The target is a TonB C-terminal domain-containing protein from Gluconobacter morbifer.

Target sequence: MDPHHSRAAIYPPAEMVQRRSGEAKIGCTITETVDAENCRVLSATAPDFGLAGLYAVLASKFLPAYRNGQPVSIPWEKTFSFHVSPHTDVPVLDKNHTRLPIYPASIEKGNIQGKINVTCEIDQTGVAHDCTSQDVPEPLRVVAIAYFTQARYYPALRNGSPVTAPFHGSINWSAAHPDDQDGFR

Starting minibinder: MFKLSVDSTEEAVDLFIQLIRFLFRAFGDPRELKFLVFKVNGKTYKIYPSEIDENGKVLKYVVEEYKR

All structures and effects described here are computed, not measured, with each design judged at its predicted interface.

The first mutant is Leu4Val + Leu33Arg. Both leucines sit in binder loops, Leu4 grazing the target's Cys39 and Leu33 its Tyr55. The modelled interaction gets weaker, and the starting sequence remains the working design. Val4 rests on the target's Leu58, but Arg33 finds no steady partner. The binder also loses contacts from Phe2 to the target's Ala59 and from Glu32 to its Arg7, so the cost may be indirect.

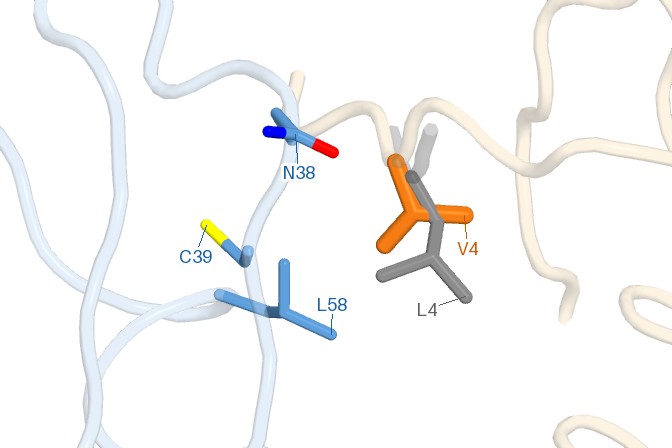
Leu4Val beside the target's Asn38, Cys39 and Leu58, with the old side chain gray, the new one orange and target residues blue. These views use one predicted model apiece and draw its polar contacts as dashes; the discussion ignores those that don't recur across predictions.

Next comes Arg25Glu + Glu65Pro. Arg25, in the binder's first helix, forms a salt bridge with the target's Asp48, while Glu65, in its third strand, has no lasting contact. The pair is predicted to improve binding and joins the working design. Glu25 puts like charges close together, normally a penalty, but the binder's Arg21 takes over the bridge to Asp48. Pro65 stays off the interface. The contacts do not clearly explain the gain, and neither change can claim it alone.

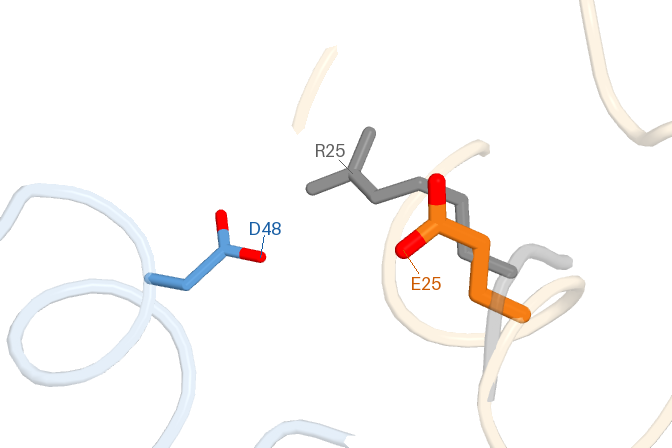
Arg25Glu with the target's Asp48.

Gln18Val + Ala26Asn alters the same helix. Gln18 lies against the target's Leu51, and Ala26 nestles against its Pro13 while making a backbone hydrogen bond to its His97. The modelled interaction becomes much weaker. Both new residues keep those contacts, and Asn26 also reaches the target's Ile10 and hydrogen-bonds to its Asn96. However, the binder's Arg21 and Glu25 both lose touch with Asp48, so a larger residue at 26 may be nudging the helix aside.

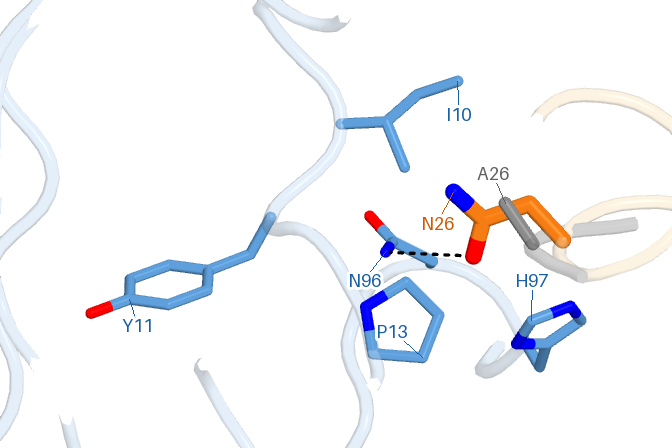
Ala26Asn among the target's Ile10, Pro13, Asn96 and His97.

In Ser5Leu + Leu15Ile, the binder's loop residue Ser5 starts out against the target's Asn38, and its helical Leu15 only brushes the target's Leu51 and Leu54. The modelled interaction gets stronger, and both changes are carried forward. Ile15 remains peripheral, but Leu5 lies along the target's Asn38 and Arg40 and makes a backbone hydrogen bond with its Cys39. The binder's Met1 gains backbone bonds to the target's Asp35 and Ala36. Although Phe2 trades some contacts, the binder's N-terminus seems to pair more fully with this edge of the target, a likely source of the gain.

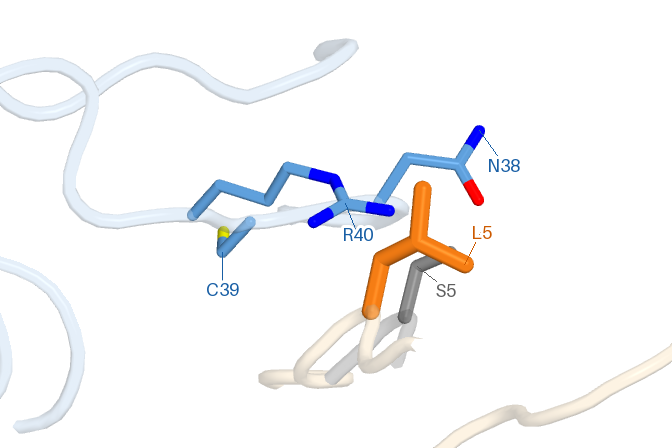
Ser5Leu alongside the target's Asn38, Cys39 and Arg40.

Leu23Arg + Glu25Gly replaces two binder helix residues, one packed against the target's Tyr55 and the other close to its Asp48. This is predicted to be very harmful. Arg23 keeps Tyr55 and hydrogen-bonds to it, but brings a positive charge near the target's Arg7, while Gly25 just skims its His97. The binder's Arg21 loses its salt bridge, and Phe22 leaves the target's Leu51. Charge repulsion and glycine's tendency to loosen helices could both contribute.

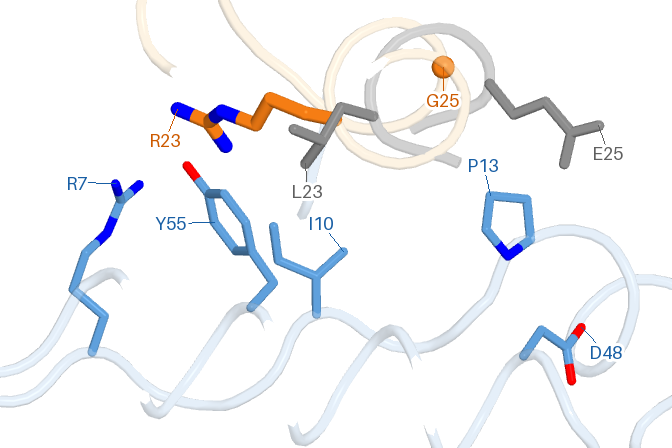
Leu23Arg and Glu25Gly with the target's Arg7, Asp48 and Tyr55.

Leu19Asp + Ala26Val changes the binder's helix where it meets the target's Leu51 and Pro13, respectively. Predicted binding is badly impaired, and the binder can no longer be placed reliably, so its new contacts are unknown. Burying aspartate against leucine is costly, and branched valine may crowd the spot that alanine fits. Either could be responsible.

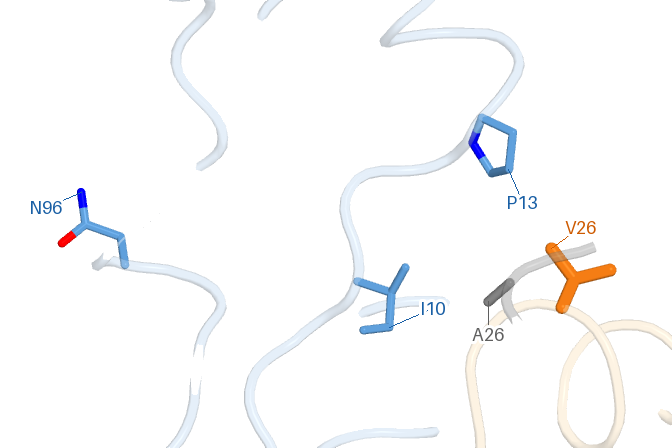
Ala26Val near the target's Ile10, Pro13 and Asn96.

Two binder loop residues change in Phe2Trp + Arg31Met. Phe2 sits among the target's Cys39, Val57 and Leu58, and Arg31 leans on its Tyr55. The modelled interaction weakens, so the working design stands. Trp2 touches Leu58 and hydrogen-bonds to its backbone but gives up the other partners, perhaps because it is too bulky to settle between them. Met31 hardly reaches Tyr55, and the binder's Leu33 slips off Leu58.

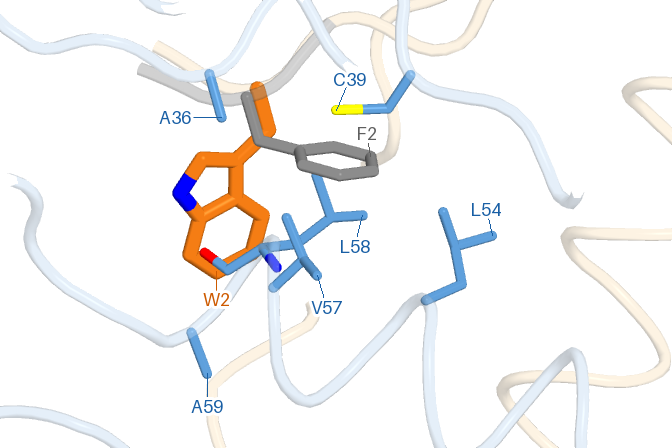
Phe2Trp with the target's Cys39, Val57 and Leu58.

Thr9Ile + Arg21Glu pairs a binder helix position that has no steady contact with the one that bridges to the target's Asp48. The changes are predicted to be harmless, but without a gain they are not kept. Neither new residue engages the target, while the binder's Glu25 moves from Asp48 to the target's Pro13 and Glu32 gains a backbone bond to its Tyr55. The salt bridge appears dispensable, or at least easily offset.

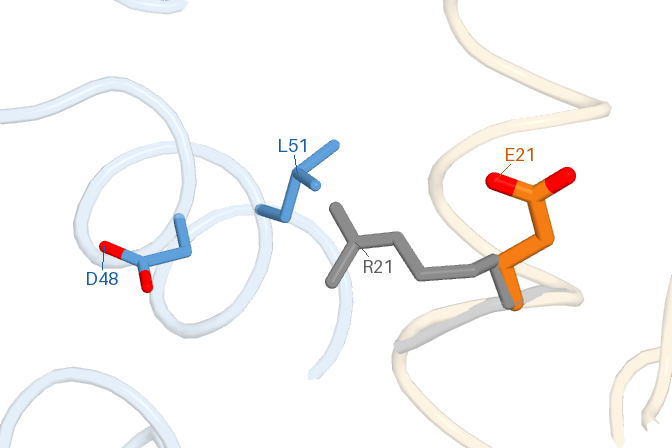
Arg21Glu near the target's Asp48 and Leu51.

With Met1Ser + Val6Ala, attention returns to the binder's N-terminal loop. Met1 bonds through its backbone to the target's Asp35 and Ala36, and Val6 grazes its Arg40. Predicted binding stays about level, and the mutant is set aside. Ser1 preserves the backbone bonds and adds a hydrogen bond to Asp35, while Ala6 remains marginal. An exposed hydrogen bond probably earns little because water can do the same job.

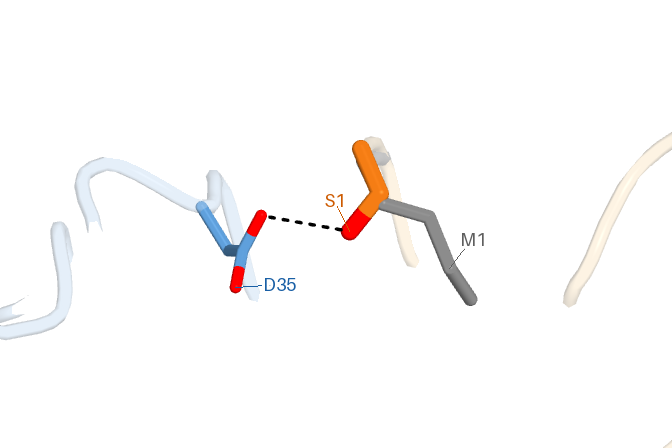
Met1Ser with the target's Asp35.

Phe2Met + Lys3Val changes the phenylalanine on the target's Cys39, Val57 and Leu58, along with its neighbor. Lys3 makes backbone bonds with the target's Ala36, Asn38 and Cys39, plus a salt bridge to its Glu37. The modelled interaction is essentially unchanged, as is the working design. Flexible Met2 keeps phenylalanine's partners and adds the target's Leu54. Val3 loses the salt bridge but retains the backbone bonds, which suggests that these matter more than the charge.

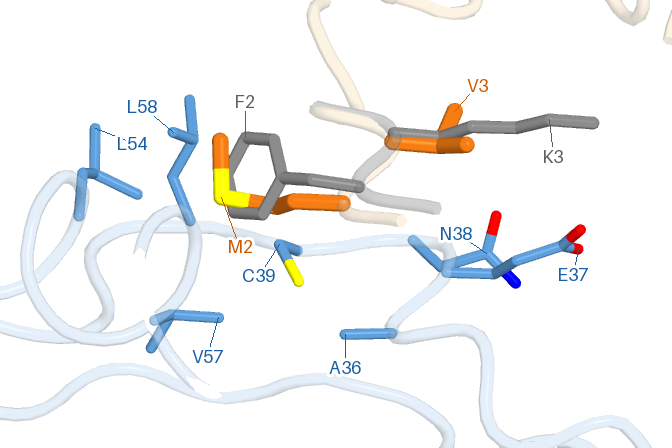
Phe2Met and Lys3Val beside the target's Glu37, Cys39, Leu54, Val57 and Leu58.

In the binder's helix, Glu25Gln + Phe27Leu removes the negative charge near the target's Asp48 and the ring resting on its Ile10 and Asn96. The predicted effect is neutral, and neither change is adopted. Gln25 lightly touches the target's Pro13, and Leu27 keeps only Ile10. Unless the two effects cancel, the like charges cost little and the ring adds little.

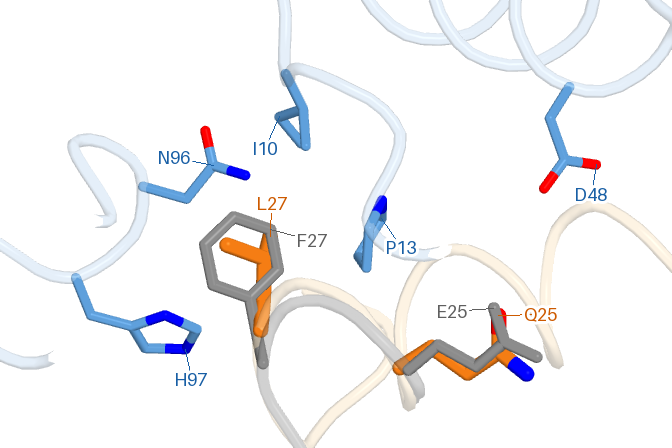
Phe27Leu and Glu25Gln with the target's Ile10, Pro13, Asp48 and Asn96.

Met1Gly + Phe27Gln revisits the binder's backbone link to the target's Asp35 and Ala36, and its ring on the target's Ile10 and Asn96. Predicted binding hardly moves, so the working design holds. Gly1 makes the same backbone bonds with no side chain at all. Gln27 still lies on Ile10, and the binder's Glu32 regains its bridge to the target's Arg7. Position 27 seems to accept polar as well as hydrophobic residues.

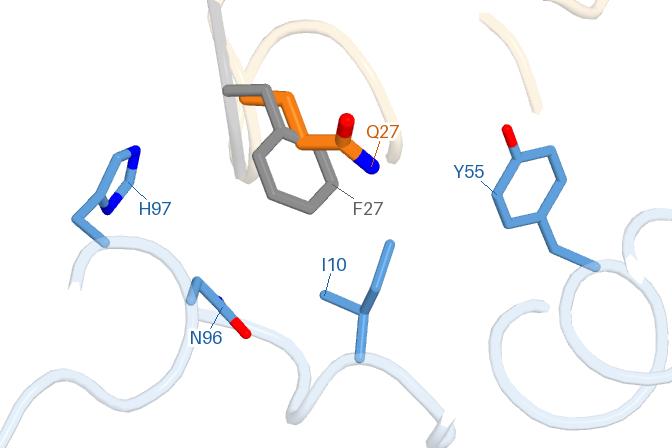
Phe27Gln near the target's Ile10, Asn96 and His97.

Leu4Met + Phe22His combines a binder loop residue on the target's Leu54 with a helix residue surrounded by its Ile10, Pro12, Leu51 and Ala52. The modelled interaction weakens sharply. Met4 keeps Leu54, but His22 retains only Ala52, and the binder's Arg21 and Arg31 lose their contacts too. The likelier culprit is histidine, whose smaller, polar ring is a poor filler for this hydrophobic pocket.

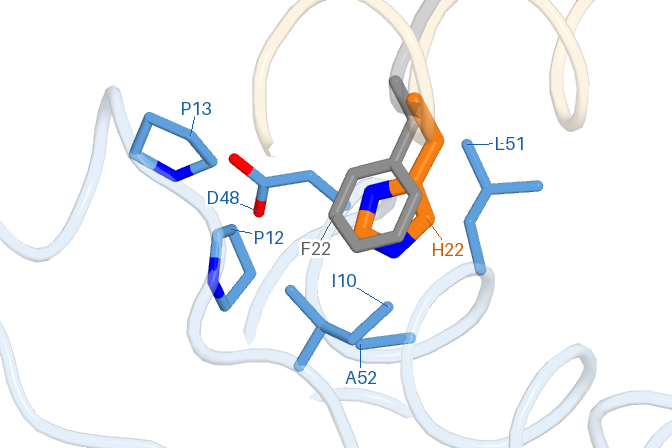
Phe22His among the target's Ile10, Pro12, Leu51 and Ala52.

Phe35Glu + Lys39Glu introduces acids into a binder loop and its first strand. Phe35 has no stable partner, while Lys39 hydrogen-bonds to the target's Asn38. The mutant is predicted to be harmless and is not taken further. Glu35 stays clear of the target, Glu39 only grazes Asn38, and the binder's Lys3 loses its bridge to the target's Glu37. These polar contacts probably contribute little.

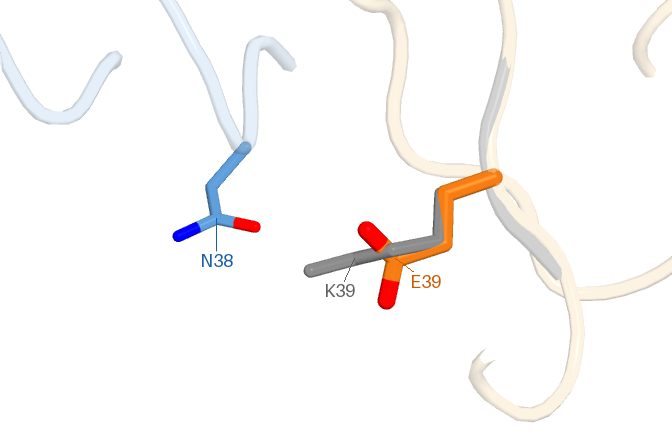
Lys39Glu with the target's Asn38.

Ile15Leu + Lys39Tyr restores the binder's original residue at the fringe of the target's Leu51 and Leu54, and replaces the lysine bonded to its Asn38. Predicted binding is much the same, leaving the working design in place. Leu15 brushes only Leu51, and Tyr39 makes no lasting contact. This tolerance suggests that the earlier gain from Ser5Leu + Leu15Ile came mostly from Leu5.

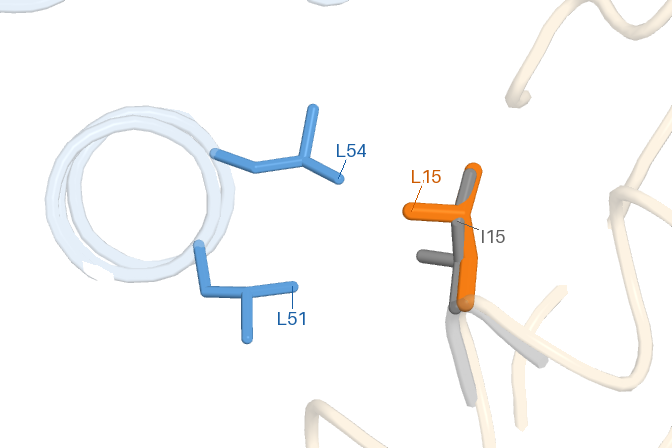
Ile15Leu beside the target's Leu51 and Leu54.

Leu19Arg + Arg21Val replaces the binder helix residues that meet the target's Leu51 and Asp48, respectively. The pair is predicted to impair binding severely, and no trustworthy binding position emerges. Since losing Arg21 was tolerated before, suspicion falls on Arg19. Both mutants with a charge at 19 lose their placement, consistent with a need for a nonpolar side chain there, though neither tests that change alone.

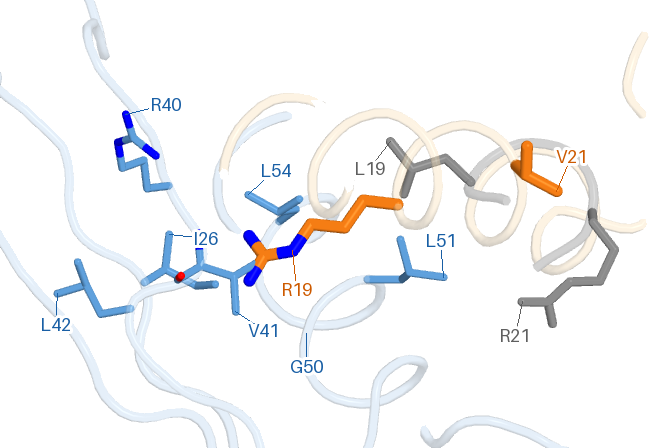
Arg21Val and Leu19Arg, laid onto the earlier design's pose, near the target's Arg40, Leu51 and Leu54.

The best design overall carries Ser5Leu + Leu15Ile + Arg25Glu + Glu65Pro. Its interface is confidently modelled, and it is predicted to bind far better than the starting design.

Final sequence: MFKLLVDSTEEAVDIFIQLIRFLFEAFGDPRELKFLVFKVNGKTYKIYPSEIDENGKVLKYVVEPYKR

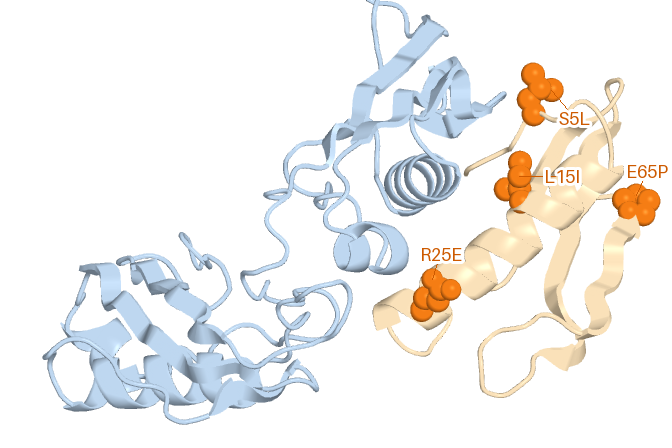
The whole final complex, with the target pale blue, the binder pale orange and side chains that differ from the start as orange spheres.

For this target, the predictions favor a binder helix with a closely fitting nonpolar face. That means phenylalanine at 22 in the pocket formed by the target's Ile10, Pro12, Leu51 and Ala52, leucines at 19 and 23 against its Leu51 and Tyr55, and a small alanine at 26 beside its Pro13. They also favor an N-terminal segment whose backbone pairs with the target from Asp35 to Cys39, with leucine at 5 and phenylalanine or methionine at 2.

Binder positions 1, 3, 15, 21, 27 and 39 look tolerant, and individual salt bridges seem to count for less than packing. Because changes came in pairs, the warnings are inferences, but the predictions argue against charge at 19 or 23, a polar ring at 22, larger residues at 26, glycine at 25 within the helix and tryptophan at 2.